# Nanobody substitutions at a helical face of a Pseudomonas transcriptional regulator

This site on a Pseudomonas transcriptional regulator poses a problem of mixed chemistry. Its helices present glycine, alanine and larger nonpolar residues alongside amides and charged groups, so a binder must cover hydrophobic surface without leaving buried polar atoms unpaired. Every structure and binding outcome here comes from computation rather than measurement.

Target sequence, possibly a single domain: MSMAMTSQQQVEYLIGQVNALVGQIKLAKNSKGELGRIQAAEQLGHLRGYLTSLEHGGLILQQDGGRLHAALDRYAHFLKGHA

Starting nanobody (VHH): QVQLVESGGGLVQAGGSLRLSCAASGRINSRYVMGWFRQAPGKERDIVAAIILSNGKTYYADSVKGRFTISRDNAKNTVYLQMNSLKPEDTAVYYCNAENPLAESEEERLSWGQGTQVTVSS

The two are predicted to dock like this:
Amino acid sequence: MSMAMTSQQQVEYLIGQVNALVGQIKLAKNSKGELGRIQAAEQLGHLRGYLTSLEHGGLILQQDGGRLHAALDRYAHFLKGHA
Amino acid sequence: QVQLVESGGGLVQAGGSLRLSCAASGRINSRYVMGWFRQAPGKERDIVAAIILSNGKTYYADSVKGRFTISRDNAKNTVYLQMNSLKPEDTAVYYCNAENPLAESEEERLSWGQGTQVTVSS
């Protein structure tokens, strides 16, 4: 077996990182700290890039990509609204 | 959509311990972030703790770090909150929460329990 991640493993990694981002956002809202919000925004940008790479490589189903884009957009909105 | 039922609340003296349980009646899997929130009278509902089911990583509000522990059992349909060294300011209704970030609608994304009262007396 390859030491590199398969496409399925990469998709599962991304899903896990979206869940971790949700945890970070929950804490950032509770702490009122700008640093936590900046860190969450930076992670969100990283995950968007990861998702785009999977899409360009044909490594993710269109439906799964769409759901992940919708989730990332939703949490981006939360961060911008200080919600 | 997951239905959540909290249990384990009650009256306890300061310094005491309680363990809250959150039983899920729908399937929870690696796509869920489970958490505990609390709401004191006249205040907003605030996060207490969260656990990421895909990797087990946990998060805690600063006010409870070192005193509270979130966990799940081997069946993965129940999440616990172990609360030690309780203080009067921990008095609140505690709510279990399940979030599926990939859900298509807000109603499917978030599920809340009915809450369980925790009262810590001096």
């Amino acid at each position: 077996m390859s030491m590199a991640m398969t496409s399925q493993q990469q998709v599962e990694y991304l899903i896990g990182q979206v869940n971790a981002l949700v945890g970070q956002i929950k804490l950032a809202k509770n702490s009122k700290g700008e640093l936590g919000r900046i860190q969450a925004a930076e992670q969100l940008g990283h995950l968007r890039g990861y998702l785009t790479s999977l899409e360009h490589g044909g490594l993710i189903l269109q439906q799964d990509g769409g759901r992940l884009h919708a989730a990332l957009d939703r949490y981006a909105h939360f961060l911008k609204g200080h919600a | 959509q997951v239905q959540l039922v909290e249990s384990g609340g009650g009256l306890v003296q300061a310094g005491g311990s309680l363990r809250l349980s959150c039983a899920a009646s729908g399937r929870i899997n690696s796509r869920y972030v489970m958490g505990w929130f609390r709401q004191a009278p006249g205040k907003e509902r605030d996060i207490v703790a969260a656990i990421i089911l895909s990797n087990g990583k946990t998060y805690y509000a600063d006010s409870v770090k070192g005193r509270f522990t979130i966990s799940r059992d081997n069946a993965k349909n129940t999440v616990y909150l172990q609360m030690n060294s309780l203080k009067p300011e921990d008095t609140a209704v505690y709510y279990c929460n399940a979030e599926n970030p990939l859900a298509e609608s807000e109603e499917e994304r978030l599920s809340w329990g009915q809450g369980t009262q925790v009262t810590v007396s001096s």

Numbering is sequential along each chain rather than by an antibody scheme. Each variant is compared with the parent, the best design up to that point.

## 1. Leu102Phe

The binder's Leu102, in CDR3, rests against target Ile15 and Leu68. Substituting phenylalanine is expected to reduce affinity, and the parent is kept. The variant has no reliable modelled pose, so contacts cannot explain the result.

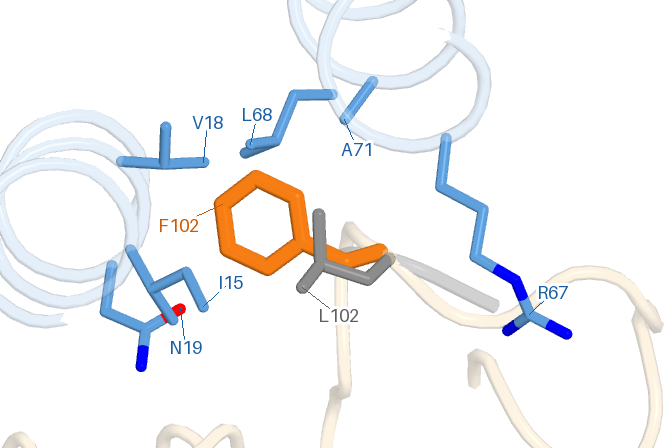
Leu102Phe laid onto the parent's pose near target Ile15 and Leu68, with the old side chain gray, the new one orange and target residues blue. These views use one predicted model apiece and draw its polar contacts as dashes; the text goes by what most predictions agree on, which may be fewer bonds.

## 2. Ser30Ala, Arg31Ser, Ile52Met

Binder Ser30 and Arg31 in CDR1 form backbone hydrogen bonds with target Asn19, while Ile52 in CDR2 touches target Asn19 and Ala20. The variant comes out behind in the prediction and is dropped. Its placement is uncertain, and no single substitution can be blamed.

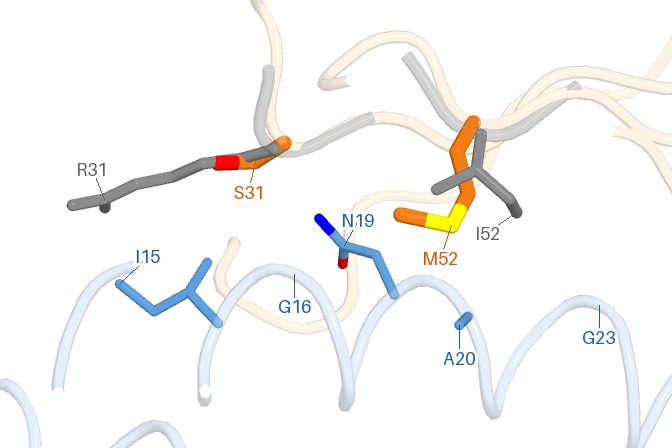
Ile52Met and Arg31Ser with target Ile15, Asn19 and Ala20.

## 3. Arg109Tyr

In CDR3, binder Arg109 hydrogen-bonds to target Tyr75 and lies against target Arg74, despite their like charges. Tyrosine here is computed to be unfavorable, so arginine stays. No dependable pose emerges. Arginine's reach and hydrogen bonding may be worth more than relief from the repulsion.

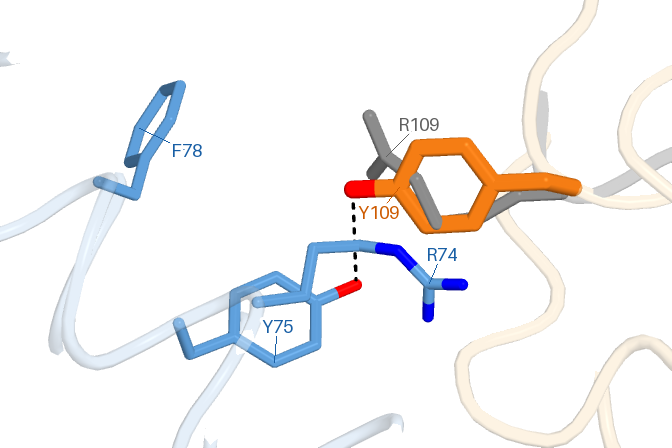
Arg109Tyr with target Arg74, Tyr75 and Phe78.

## 4. Ile52Val

Binder Ile52 sits against target Asn19 and Ala20. Shortening it to valine is expected to enhance affinity, and this variant becomes the parent.

Valine keeps the same partners. Elsewhere, binder Val33 reaches target Lys26, binder Tyr59 meets target Gln24, and binder Leu102 gains a backbone hydrogen bond with target Arg67. The smaller side chain may let the nanobody settle closer to the helix.

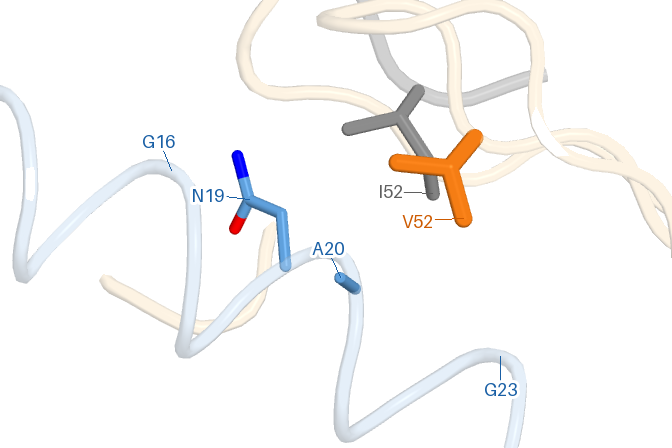
Ile52Val with target Gly16, Asn19, Ala20 and Gly23.

## 5. Tyr59Phe

The ring of binder Tyr59, in CDR2, covers target Gly23, Gln24 and Leu27. With its hydroxyl removed, the variant comes out far ahead in the prediction and is carried forward.

Phenylalanine adds target Ala20 to these contacts, although binder Val33 loses target Val22 and Lys26, and binder Glu104 no longer packs against target Arg67. Glycine and alanine leave a flat patch on the helix, which probably suits a ring with no polar group to desolvate.

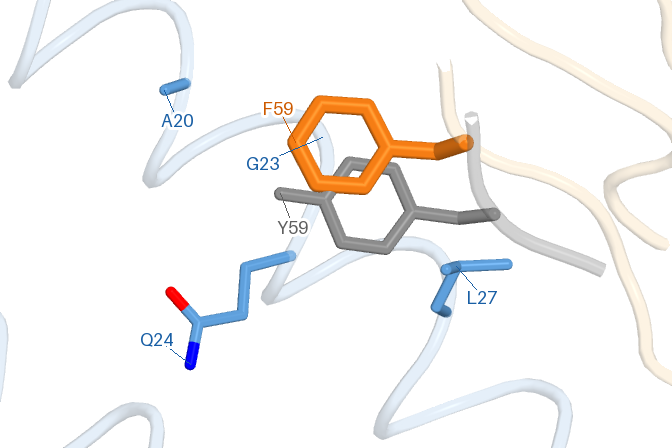
Tyr59Phe with target Ala20, Gly23, Gln24 and Leu27.

## 6. Val52Ile, Asn55Arg, Leu102Arg

Binder Val52 contacts target Asn19 and Ala20, Asn55 in CDR2 grazes target Gly16 and Gln17, and Leu102 meets target Ile15 and Leu68. The combination is computed to be strongly unfavorable and is discarded.

The nanobody adopts a different pose. Its Ile52 meets target Gln39 and Glu42, its Arg55 forms a salt bridge with target Glu42, and its Arg102 lies on target Leu27. A charge may be unwelcome in leucine's former nonpolar site, but that substitution is not isolated.

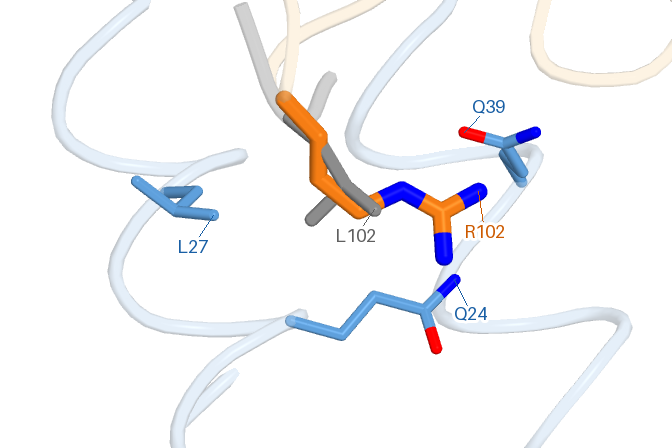
Leu102Arg with target Gln24, Leu27 and Gln39, the old binder laid onto the new pose.

## 7. Val33His, Val52Glu, Glu99Tyr

Binder Val33 in CDR1 touches target Asn19, and Val52 touches target Asn19 and Ala20. Binder Glu99 in CDR3 forms a salt bridge with target Lys26 and a hydrogen bond with target Tyr75. These substitutions are expected to reduce affinity sharply, leaving the parent in place.

The variant cannot be positioned reliably. Losing the salt bridge and burying polar groups in place of valines are both plausible costs.

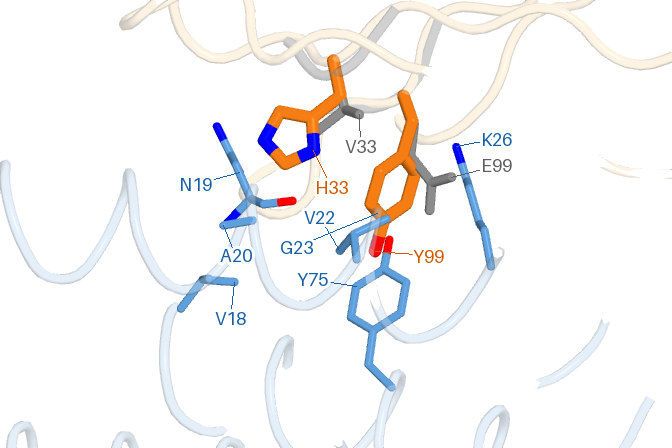
Glu99Tyr and Val33His laid onto the parent's pose near target Asn19, Val22, Lys26 and Tyr75.

## 8. Arg31Asn, Phe59Tyr, Leu102Phe

Binder Arg31 touches target Ile15 and bonds through its backbone to target Asn19, close to the like charge of target Arg67. Binder Phe59 spans target Ala20, Gly23, Gln24 and Leu27, and Leu102 contacts target Ile15 and Leu68. The prediction puts the variant far behind, and it is not retained.

Binder Asn31 loses the hydrogen bond, while Tyr59 bonds to the backbone of target Ala20 but gives up target Leu27. Binder Phe102 adds target Val18 and Ala71, so the ring can fit, at least in this model. The return to tyrosine is a likely contributor, given variant 5.

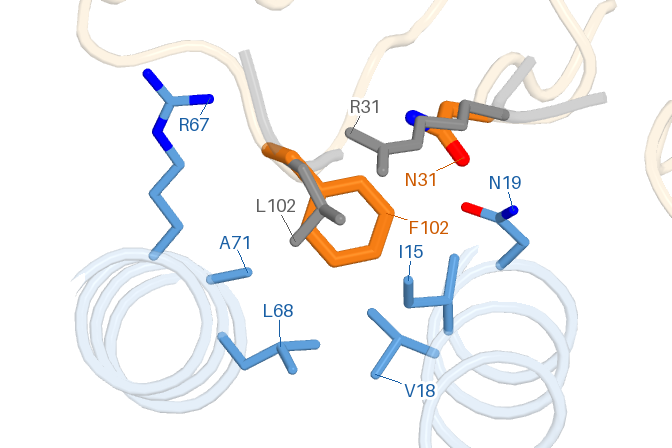
Leu102Phe and Arg31Asn with target Ile15, Val18, Asn19, Leu68 and Ala71.

## 9. Asn97Ile

At the base of CDR3, binder Asn97 hydrogen-bonds to target Lys26. Isoleucine is computed to be highly unfavorable, and asparagine remains. The new side chain makes no lasting contact with the target. It cannot accept a hydrogen bond, which probably leaves the lysine's charge less well satisfied.

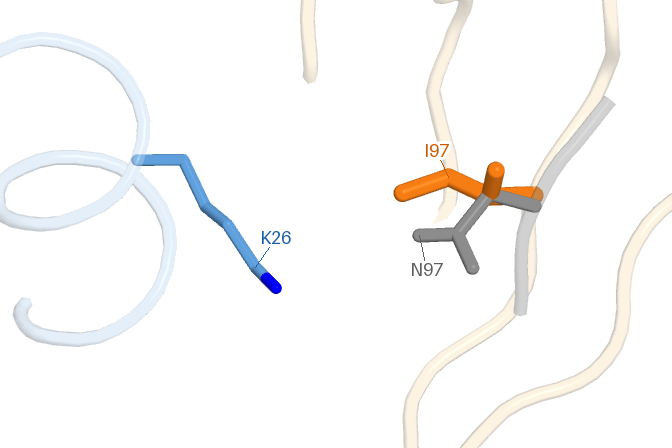
Asn97Ile with target Lys26.

## 10. Arg109Met

Binder Arg109 now lies against target Arg74 and Phe78 and hydrogen-bonds to target Tyr75. Methionine is expected to reduce affinity greatly, so the parent stands.

Met109 keeps contact only with target Arg74, although binder Glu104 regains its packing against target Arg67. As in variant 3, removing the like charge does not pay, which suggests that arginine's interactions with the target's aromatic residues outweigh the repulsion.

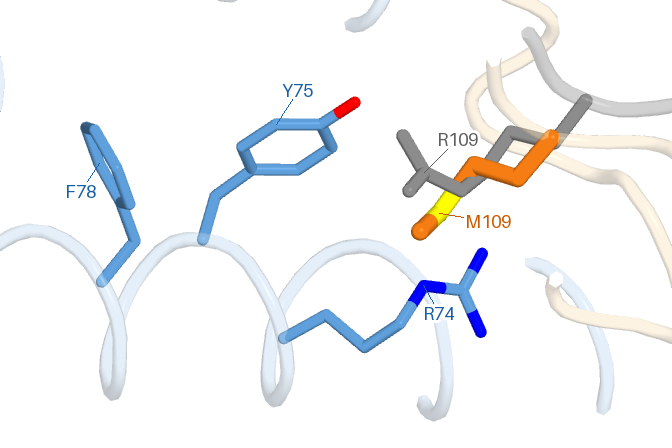
Arg109Met with target Arg74, Tyr75 and Phe78.

## 11. Val33Ile

Binder Val33 touches only target Asn19. The isoleucine variant comes out ahead in the prediction and becomes the parent.

Ile33 also reaches target Val22, restoring a contact lost in variant 5, and binder Pro101 gains target Val18. The extra carbon probably fills a small nonpolar gap.

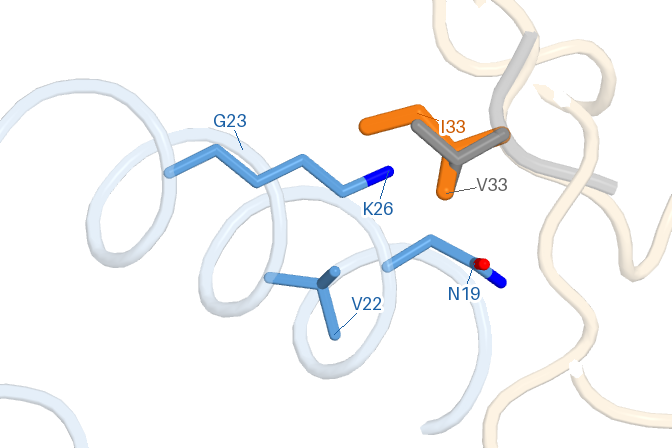
Val33Ile with target Asn19, Val22, Gly23 and Lys26.

## 12. Phe59His

Binder Phe59 lies across target Ala20, Gly23, Gln24 and Leu27. A large reduction in affinity is expected with histidine, and phenylalanine is kept. The model finds no convincing pose. A smaller, more polar ring is presumably a poorer cover for this largely nonpolar patch.

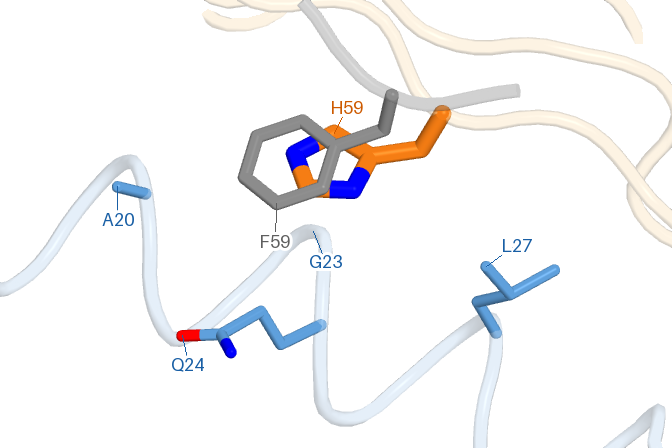
Phe59His with target Ala20, Gly23, Gln24 and Leu27.

## 13. Lys57Arg

In CDR2, binder Lys57 contacts target Ala20. Arginine leaves predicted affinity essentially unchanged and is not adopted. It keeps that contact, while binder Leu102 gains one with target Arg67. Neither side chain forms a salt bridge with the target, which may explain the indifference.

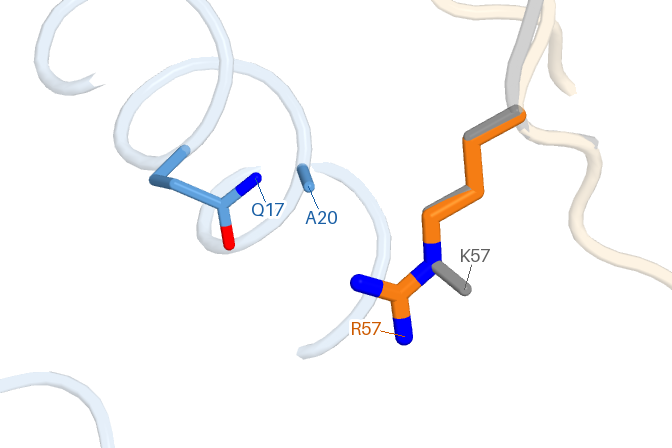
Lys57Arg with target Gln17 and Ala20.

## 14. Phe59Ser, Asn97Thr, Arg109His

Binder Phe59 covers the patch around target Gly23, Asn97 bonds to target Lys26, and Arg109 engages target Arg74, Tyr75 and Phe78. Shortening all three is computed to be very unfavorable, and the parent continues.

No trustworthy pose results. Each position has proved sensitive alone, but the cost of these particular substitutions cannot be apportioned.

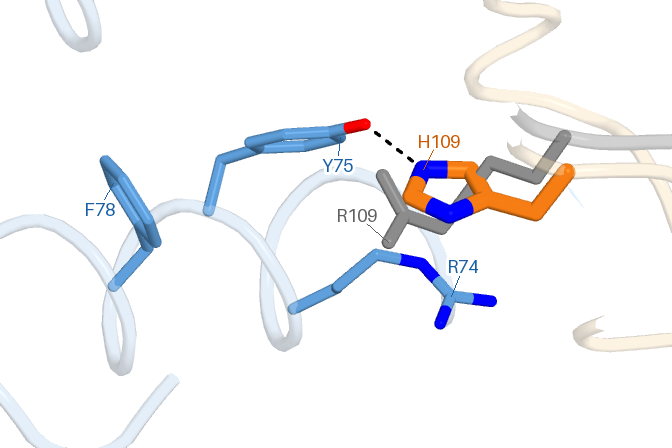
Arg109His with target Arg74, Tyr75 and Phe78.

## 15. Phe59Tyr

This substitution restores the hydroxyl to the binder ring that covers target Ala20, Gly23, Gln24 and Leu27. The variant falls far behind in the prediction and is set aside.

Its pose is unresolved, although earlier designs with tyrosine could be placed. The result mirrors variant 5 and supports the inference that the hydroxyl is costly here.

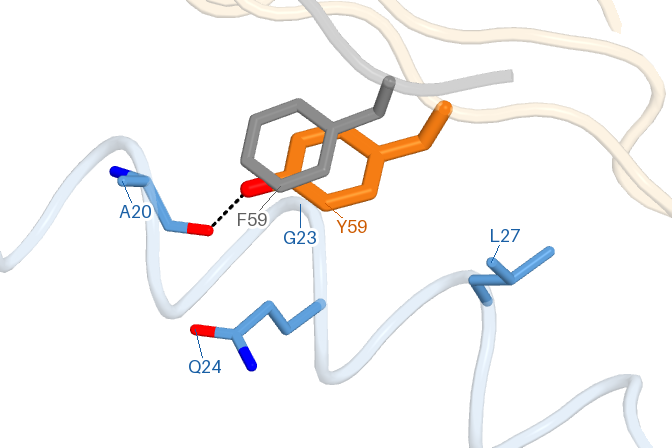
Phe59Tyr with target Ala20, Gly23, Gln24 and Leu27.

## 16. Tyr32His

Binder Tyr32, in CDR1, only brushes target Asn19. Histidine is computed to be about neutral, so the parent is unchanged. Its contact is equally marginal, suggesting that this side chain contributes little directly to the interface.

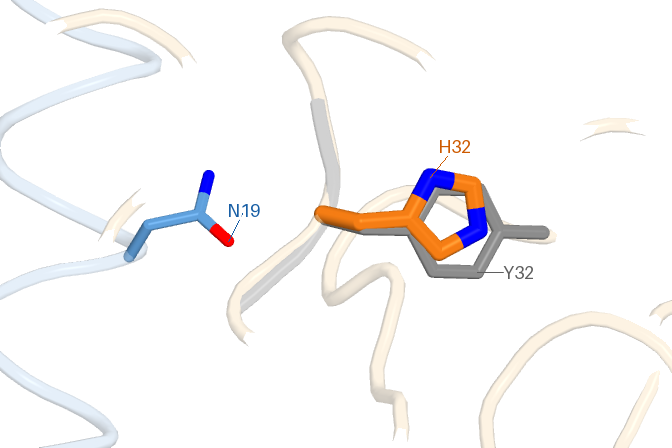
Tyr32His with target Asn19.

## 17. Arg31His, Tyr32Phe, Ser54Gly

In this parent, binder Arg31 forms a salt bridge with target Glu12, touches target Ile15, bonds through its backbone to target Asn19 and lies near target Arg67. Binder Tyr32 skims target Asn19, and Ser54 in CDR2 skims target Gly16. Together the substitutions are expected to enhance affinity, and all are kept.

Binder His31 hydrogen-bonds to target Glu12 and preserves the contacts with target Ile15 and Asn19, without the like-charge approach to target Arg67. Binder Phe32 remains peripheral, Gly54 has no persistent contact, and Ala103 gains a backbone hydrogen bond with target Arg74. Reduced repulsion is a plausible cause, but no variant separates the three substitutions.

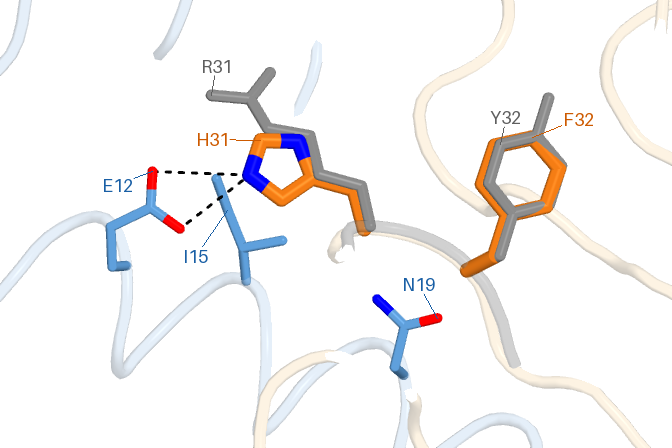
Arg31His and Tyr32Phe with target Glu12, Ile15 and Asn19.

## The final design

Variant 17 is the best design overall, carrying Arg31His, Tyr32Phe, Val33Ile, Ile52Val, Ser54Gly and Tyr59Phe. It comes out far ahead of the starting nanobody in the prediction, with a confidently modelled interface.

Final sequence: QVQLVESGGGLVQAGGSLRLSCAASGRINSHFIMGWFRQAPGKERDIVAAIVLGNGKTFYADSVKGRFTISRDNAKNTVYLQMNSLKPEDTAVYYCNAENPLAESEEERLSWGQGTQVTVSS

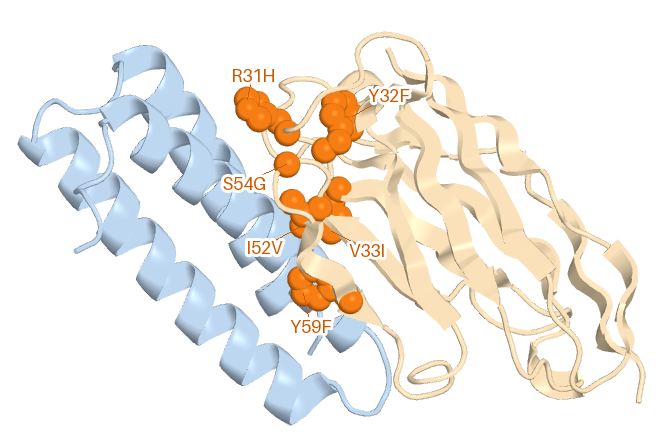
The final complex, with the target pale blue, the binder pale orange and side chains that differ from the start as orange spheres.

## What the predictions favor

Along the target helix from Asn19 to Leu27, the predictions favor closely sized nonpolar side chains. Binder position 59 prefers phenylalanine over target Ala20, Gly23, Gln24 and Leu27. Isoleucine suits binder position 33, where it reaches target Val22, and the smaller valine suits position 52 beside target Ala20. Binder Leu102 is preferred to phenylalanine against target Ile15 and Leu68.

The target's polar groups favor specific partners. Target Lys26 is served by binder Asn97 and Glu99, with framework Phe37 and Ile47 alongside, and target Tyr75 by binder Glu99 and Arg109. Binder Pro101 and Ala103 make backbone hydrogen bonds with target Arg74, and binder Glu104 pairs with target Arg67, though these positions are not varied. Binder His31 offers a partner to target Glu12 while keeping the backbone bond to target Asn19, but its benefit is seen only in combination.

The models disfavor polar rings at binder position 59, a nonpolar replacement for binder Asn97, and removing binder Arg109 merely because it sits near another arginine. The substitutions tested alone at binder positions 32 and 57 make little predicted difference.